Q: The target is the bacterial hydrogenase assembly protein HypC: MCVAIPSCIVVKEDLMAIVEVYGAQRRVSLLLLPEEVVVGDYVLVHAGFAIQKVDPAVGRESLDLFDQVLASMARTDHA

The starting antibody Fv, numbered sequentially along each chain, is: VH: QVQLVQSGAEVKKPGSSVKVSCKASGYNFSISEISWVRQAPGQGLEWMGQILPLYDTTNYAQKFQGRVTITADKSTSTAYMELSSLRSEDTAVYYCARLDDDTDDPMALDYWGQGTTVTVSS VL: QSVLTQPPSASGTPGQRVTISCSGSSSNIGFGSVNWYQQLPGTAPKLLIYDDNKRHRGVPDRFSGSKSGTSASLAISGLQSEDEADYYCAAFDFKLQVGVFGGGIKLTVL

Structure prediction before any mutation:
Amino acid sequence: MCVAIPSCIVVKEDLMAIVEVYGAQRRVSLLLLPEEVVVGDYVLVHAGFAIQKVDPAVGRESLDLFDQVLASMARTDHA
Amino acid sequence: QVQLVQSGAEVKKPGSSVKVSCKASGYNFSISEISWVRQAPGQGLEWMGQILPLYDTTNYAQKFQGRVTITADKSTSTAYMELSSLRSEDTAVYYCARLDDDTDDPMALDYWGQGTTVTVSS
Amino acid sequence: QSVLTQPPSASGTPGQRVTISCSGSSSNIGFGSVNWYQQLPGTAPKLLIYDDNKRHRGVPDRFSGSKSGTSASLAISGLQSEDEADYYCAAFDFKLQVGVFGGGIKLTVL
């Protein structure tokens, strides 16, 4: 299973969406999602498609853990 | 290595149906979309539809809506495309292709089956 | 009529640079990405370029892609006889929610 970083929906028009994570925006299709989503929801993105809606708390926790990993890598590079 | 192996050539009469198989190996079949693309003799590529096996979610080009059924059997890693009410214009080579799951590009079809020739004649 | 428009043919001589065009709309090339496929006679298509300008693995760097607005181009520098093939642009149309291909262009190497 490929681990996908949760991305926040920032723009939605019908099934066209723009998602954002760490300031990077990606264009995705919502077609393959089994449930409705709105701006502010978190989704997992795979190959240009949103494939799963995630609980906002889970989405935030995942990003917090990823932030810790990035901070650890930065210390290792400079140490 | 990723491989898509399709079923053999078919000769069909107008009004009948054809079901083409596409057996996948070398990757996680459930999480990668399979697209079906056809090509009539001397003509261009025509996208027919796709399936995400994880949820059995399908998406069809409007031209084929009502005539095409795309399915997947996760236990055998095999996708199927069935086209009904065949006409002579459906004579074509039918390809299955995998969406590359390492990109954000929803049309990056990186591995293709060998093609299945379907001939519709009376 | 293809959703993506390509000229039907192009030609060049060995060593020349040729450019193959593709025209789409704001819901496909303009919103998302363009892909390029090469098809040799009697074979399945081969992915050359994805995400507008990224070469798929094993594709020589003499192939390059670019996009401007709703139009895209595939350039082939140092043209070789084995480049004689049909070339298709492709995109996902986010309004129609389907994949679309251009009509294809036959490249002849003289």

A: All structures and binding effects here are computed predictions, and experiments might show something different.

Q: What does light-chain F94I do?

A: It is predicted to weaken binding. In CDR-L3, the phenylalanine rests against the target's strand residues M16, V28 and S29. The mutant has no reliably modelled pose, but isoleucine is also hydrophobic, so the broad, flat ring may be what matters.

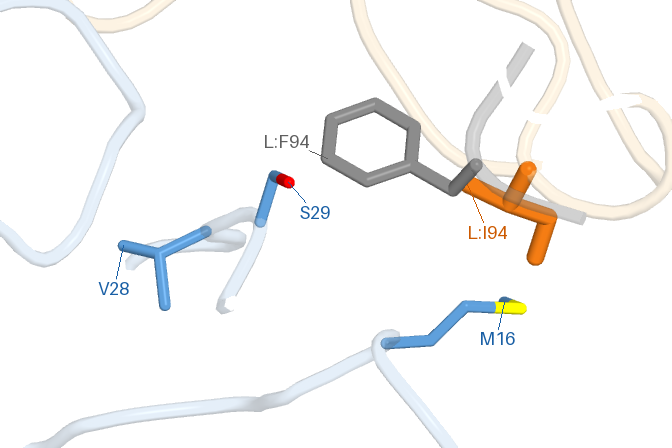
Light-chain F94I is overlaid on the earlier pose, with the old side chain gray, the new one orange and target M16, V28 and S29 blue. Here and below, any dashes link polar atoms that lie close in one sampled model; a bond that most other predictions lack is treated as absent in the text.

Q: And light-chain F94R?

A: Predicted binding is reduced, and the docking is again uncertain. A flexible, charged arginine is probably a poor substitute for a ring against target M16 and V28.

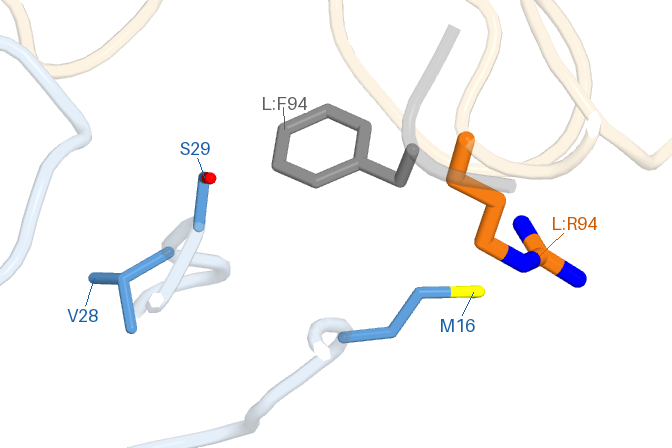
Light-chain F94R is overlaid on the earlier pose beside target M16, V28 and S29.

Q: What about heavy-chain N59Q + light-chain F31L?

A: The pair is predicted to weaken binding. Heavy-chain N59, in CDR-H2, touches target L31, while light-chain F31, in CDR-L1, lies against target M16 and R27 and makes a backbone hydrogen bond to R27. The mutant cannot be placed with confidence, and neither substitution can be blamed alone.

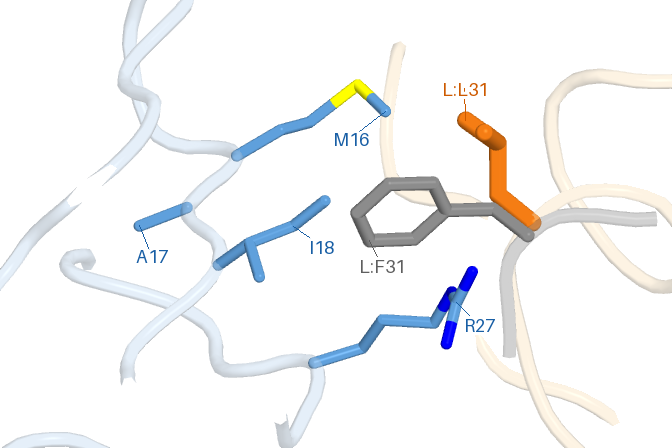
Light-chain F31L is overlaid on the earlier pose beside target M16, A17, I18 and R27.

Q: How does heavy-chain L99Q fare?

A: Predicted binding is improved, making this the current lead. The CDR-H3 leucine contacts target A47 and F49, whereas glutamine keeps only A47. Heavy-chain E33 and Q50 take up contact with F49, and some packing on target L32 and P34 disappears. A polar amide may better suit the backbone of the target's A47 loop.

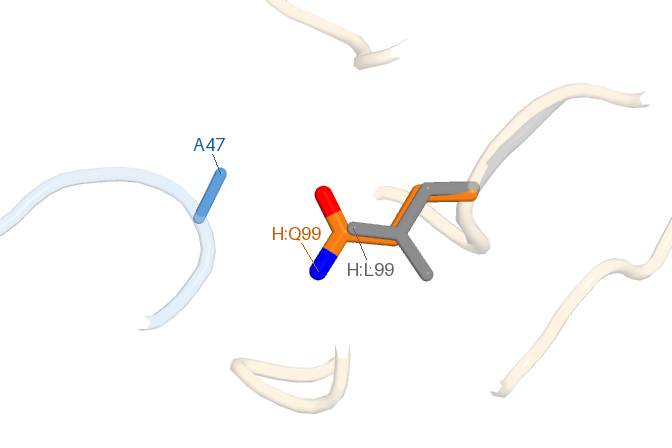
Heavy-chain L99Q appears beside target A47, with the old binder overlaid on the new pose.

Q: What happens with light-chain K95R?

A: It is predicted to weaken binding. Either side chain at this CDR-L3 position only grazes target M16, but light-chain F31 loses its hydrogen bond to target R27, and light-chain F94 loses contact with R27 too. The bulkier arginine may unsettle these neighbors.

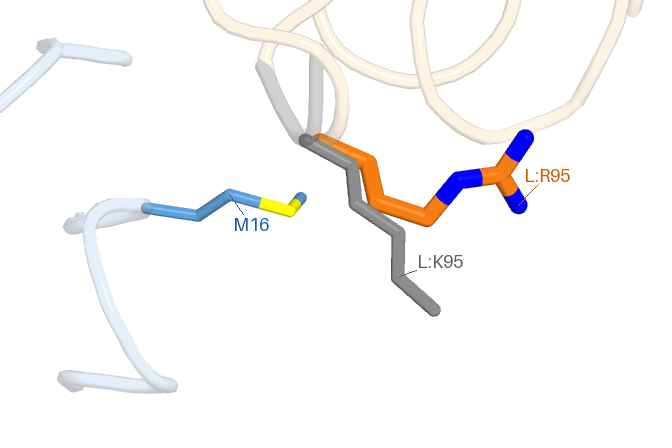
Light-chain K95R appears beside target M16.

Q: And heavy-chain T57I + light-chain Q97T?

A: Predicted binding is sharply reduced, with no dependable pose. In the current lead, heavy-chain T57 touches target L32, while light-chain Q97 contacts target L15 and L31 and hydrogen-bonds to S29. Threonine may be too short to do the glutamine's job, though the two effects cannot be separated.

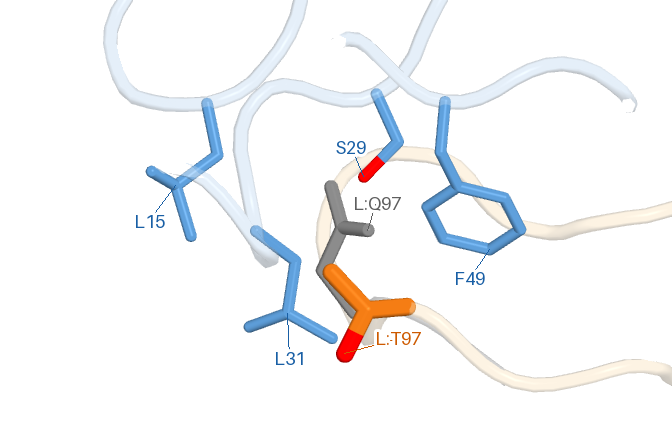
Light-chain Q97T is overlaid on the earlier pose beside target L15, S29, L31 and F49.

Q: What does heavy-chain I31S do?

A: It is predicted to strengthen binding and joins the current lead. This CDR-H1 position gives up contact with target C2 but keeps its backbone hydrogen bond to H46, which needs no large side chain. The contacts do not explain the gain.

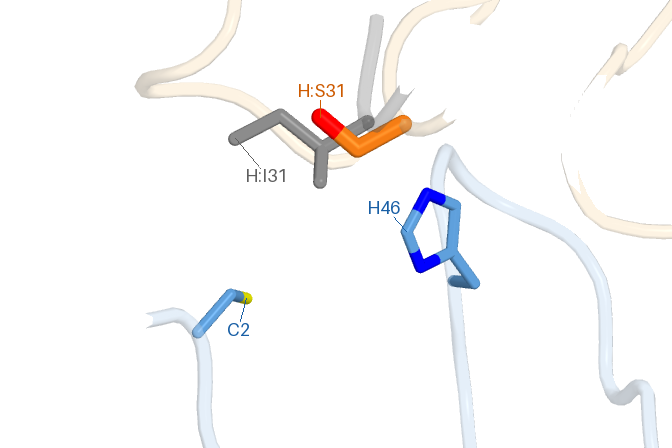
Heavy-chain I31S appears beside target C2 and H46.

Q: How about heavy-chain D104S + light-chain F31Y?

A: Together they are predicted to weaken binding greatly, leaving the pose unresolved. Heavy-chain D104, in CDR-H3, forms a salt bridge with target R26 and a backbone hydrogen bond with G48, and serine lacks the charge for that bridge. Tyrosine also adds a hydroxyl where light-chain F31 meets nonpolar target M16, A17 and I18. Either could be costly.

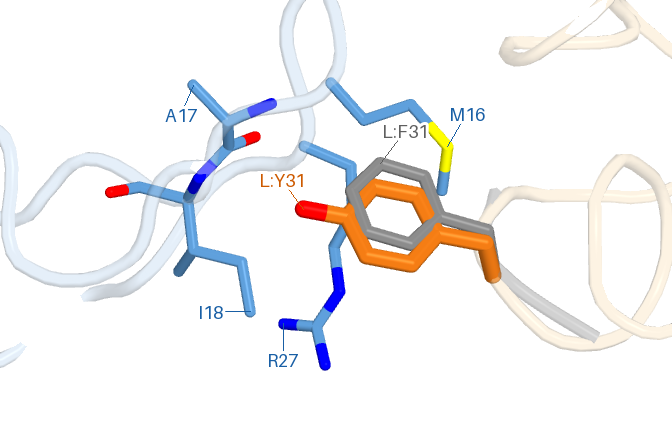
Light-chain F31Y is overlaid on the earlier pose beside target M16, A17, I18 and R27.

Q: And heavy-chain D104Y + P106Q?

A: Predicted binding is reduced. Tyrosine lies against target R26, V45 and G48 without the salt bridge. Glutamine keeps proline's contact with target F49 and adds hydrogen bonds to the R27 and G48 backbones. Elsewhere, heavy-chain E33 replaces S31 in hydrogen-bonding to target H46. The new contacts apparently do not repay the losses, which include aspartate's charge and proline's rigidity.

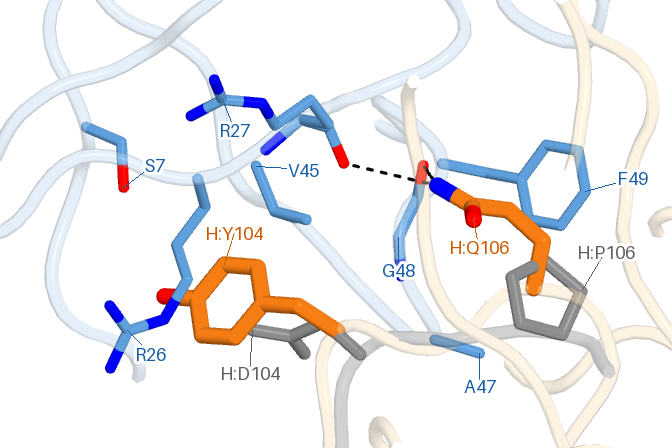
Heavy-chain D104Y + P106Q appears among target R26, R27, V45, G48 and F49.

Q: What comes of heavy-chain T57L?

A: Predicted binding is essentially unchanged, so the current lead stays. Leucine touches target L32 just as threonine does. Heavy-chain L52 gains contact with L32 while heavy-chain E33 loses target F49, perhaps an even trade.

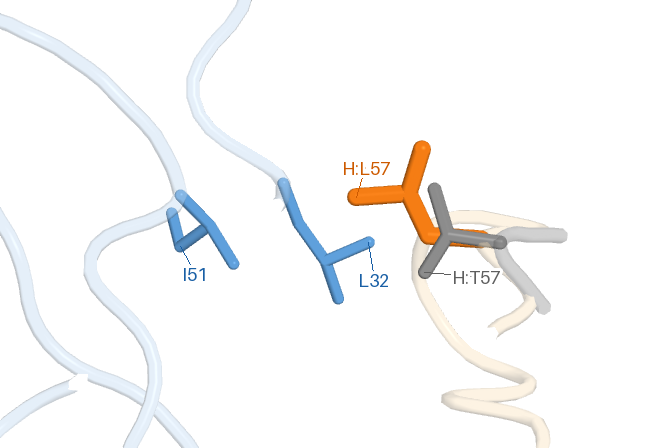
Heavy-chain T57L appears beside target L32 and I51.

Q: What about light-chain F31L + F94T?

A: This mutant is predicted to weaken binding severely and has no trustworthy pose. Between them, the two rings cover target M16 to I18 and R27 to S29. Smaller side chains probably cannot span those strands, though each substitution's share is unknown.

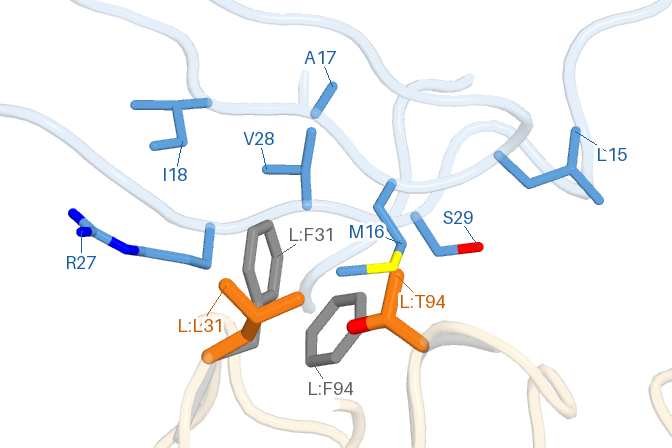
Light-chain F31L + F94T is overlaid on the earlier pose beside target L15 to I18 and R27 to S29.

Q: How does heavy-chain T57F + N59I fare?

A: Predicted binding is improved, and both enter the current lead. Previously, T57 touches only target L32, and N59 only target L31. Now phenylalanine reaches target L31, L32 and F49, and isoleucine reaches L31 and F49, plausibly burying this hydrophobic patch more fully. Heavy-chain Q99 also gains a hydrogen bond to the backbone of target A47.

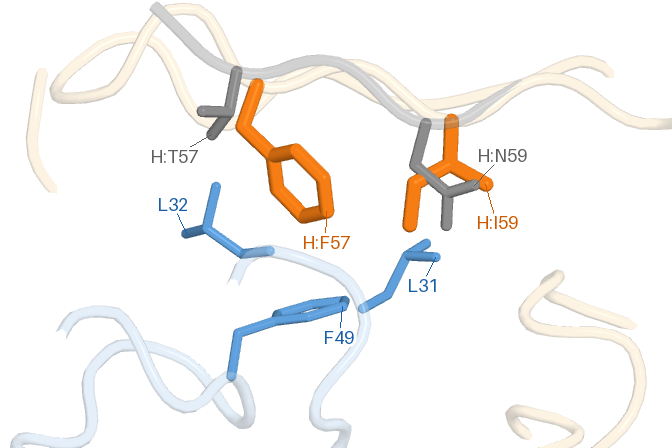
Heavy-chain T57F + N59I appears beside target L31, L32 and F49.

Q: And the reversal, heavy-chain I59N?

A: Predicted binding stays about the same, and the current lead keeps isoleucine. Asparagine still touches target L31 but loses F49, which heavy-chain Q50 picks up. This suggests that heavy-chain T57F supplies most of the pair's benefit.

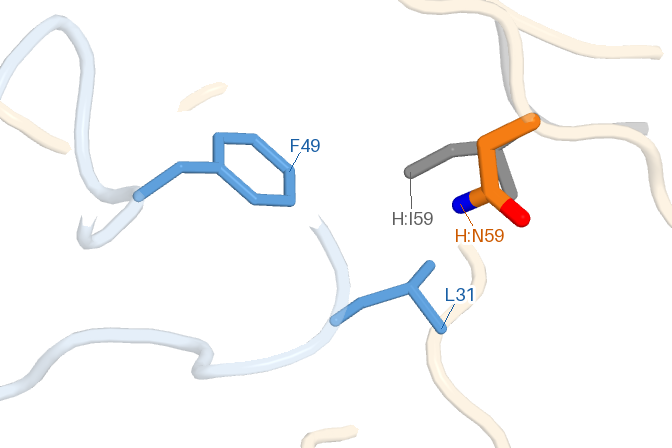
Heavy-chain I59N appears beside target L31 and F49.

Q: What happens with light-chain F94I + Q97M?

A: Predicted binding is greatly reduced, and no reliable pose emerges. CDR-L3 loses both the ring spanning target M16 and R27 to S29 and the amide that hydrogen-bonds to S29. Hydrophobic character alone seems insufficient here, although methionine's own effect is not isolated.

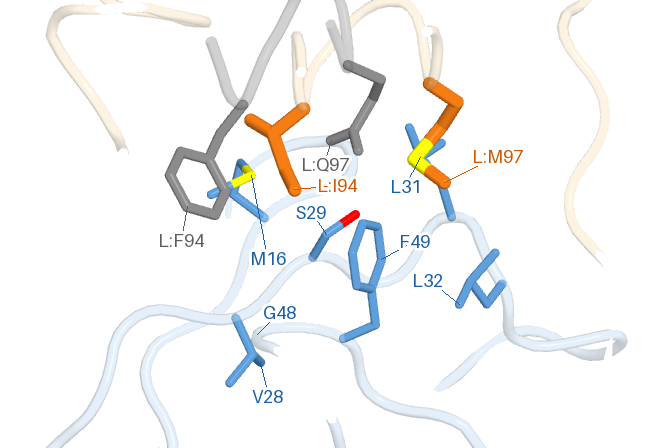
Light-chain F94I + Q97M appears among target M16, V28, S29, L31 and F49.

Q: What does heavy-chain Y55W do?

A: It is predicted to weaken binding. Both rings contact target H46 and I51 from CDR-H2. With tryptophan, however, heavy-chain L52 loses its packing on target A47, heavy-chain Q99 its hydrogen bond to A47, and heavy-chain D104 its packing on target G48. The larger ring may nudge the antibody away from that loop.

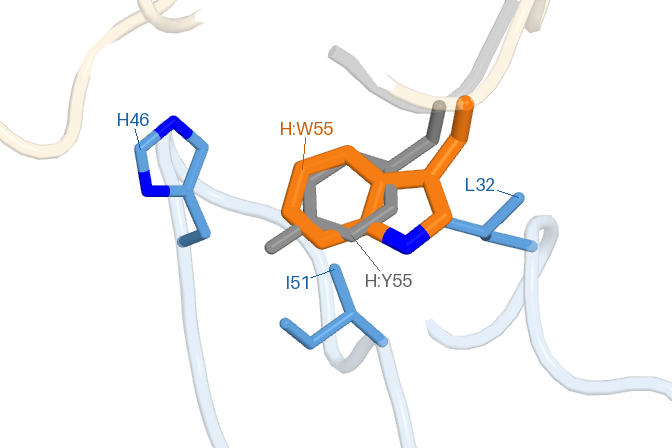
Heavy-chain Y55W appears beside target L32, H46 and I51.

Q: And heavy-chain D104I?

A: Predicted binding is sharply reduced, with the docking left uncertain. Aspartate pairs with target R26 and rests against G48, whereas isoleucine offers the arginine no countercharge. As a single substitution, this is the clearest sign that the salt bridge matters.

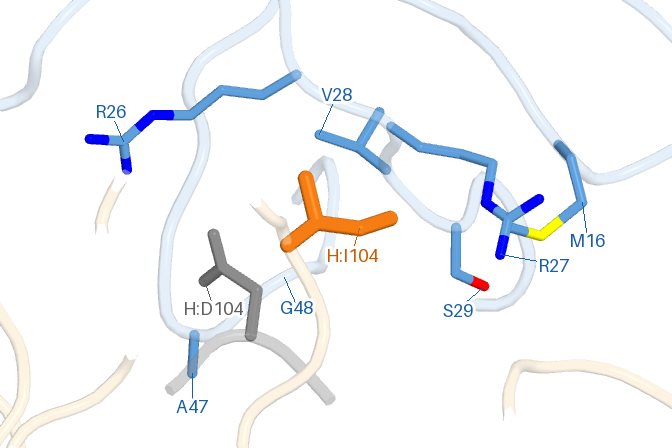
Heavy-chain D104I is overlaid on the earlier pose near target R26, R27, A47 and G48.

Q: How about heavy-chain E33A?

A: It is predicted to strengthen binding and is carried into the current lead. The CDR-H1 glutamate touches target A47 and F49, while alanine makes no lasting contact. Heavy-chain D104 gains a hydrogen bond to the backbone of target G48. Removing a charge beside nonpolar residues may lower the cost of shedding water.

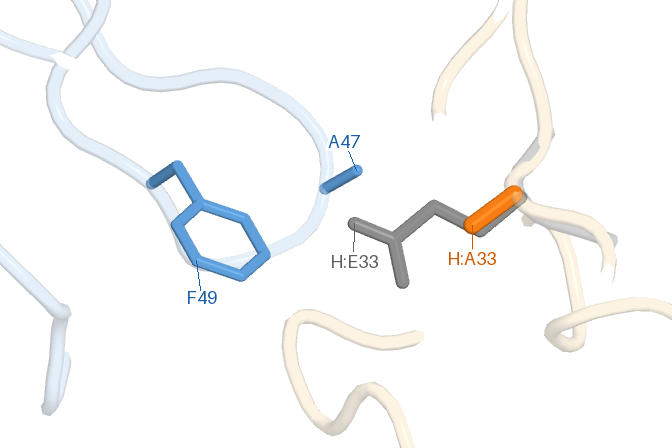
Heavy-chain E33A appears beside target A47 and F49.

Q: And the reversal, heavy-chain S31I?

A: Predicted binding is roughly unchanged, so serine stays. Isoleucine keeps the backbone hydrogen bond to target H46 and adds packing against it. Serine's earlier advantage seems to depend on the surrounding residues.

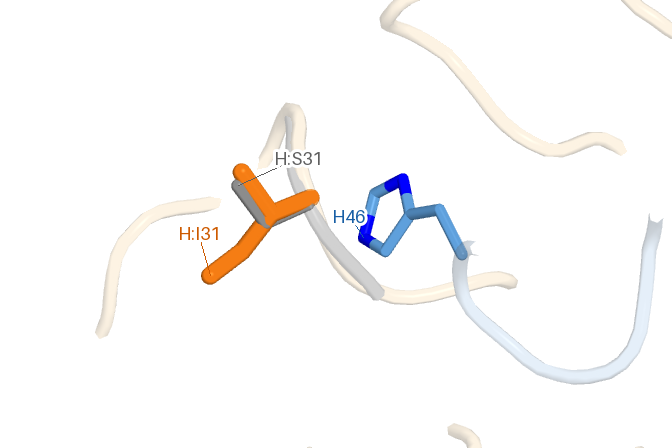
Heavy-chain S31I appears beside target H46.

Q: Which design is best overall?

A: The one carrying heavy-chain I31S + E33A + T57F + N59I + L99Q, which has a confidently modelled interface and greatly improved predicted binding over the start. Its sequence is: VH: QVQLVQSGAEVKKPGSSVKVSCKASGYNFSSSAISWVRQAPGQGLEWMGQILPLYDFTIYAQKFQGRVTITADKSTSTAYMELSSLRSEDTAVYYCARQDDDTDDPMALDYWGQGTTVTVSS VL: QSVLTQPPSASGTPGQRVTISCSGSSSNIGFGSVNWYQQLPGTAPKLLIYDDNKRHRGVPDRFSGSKSGTSASLAISGLQSEDEADYYCAAFDFKLQVGVFGGGIKLTVL

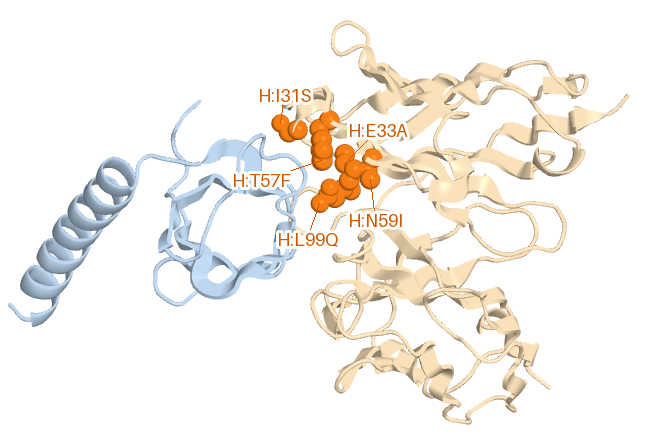
The whole complex shows the target pale blue, the binder pale orange and side chains that differ from the start as orange spheres.

Q: What does this target want from a binder?

A: The predictions favor phenylalanines at light-chain 31 and 94 over the target strands bearing M16 and R27, with light-chain Q97 hydrogen-bonding to target S29. On the heavy chain, they favor aspartate at 104 opposite target R26, an aromatic ring at 57 across target L31, L32 and F49, glutamine at 99 beside the backbone of target A47, and a small, uncharged residue at 33. Heavy-chain 31 and 59 appear more tolerant.

They disfavor replacing the light-chain F94 ring, removing the heavy-chain D104 charge, or adding bulk with tryptophan at heavy-chain 55 or arginine at light-chain 95.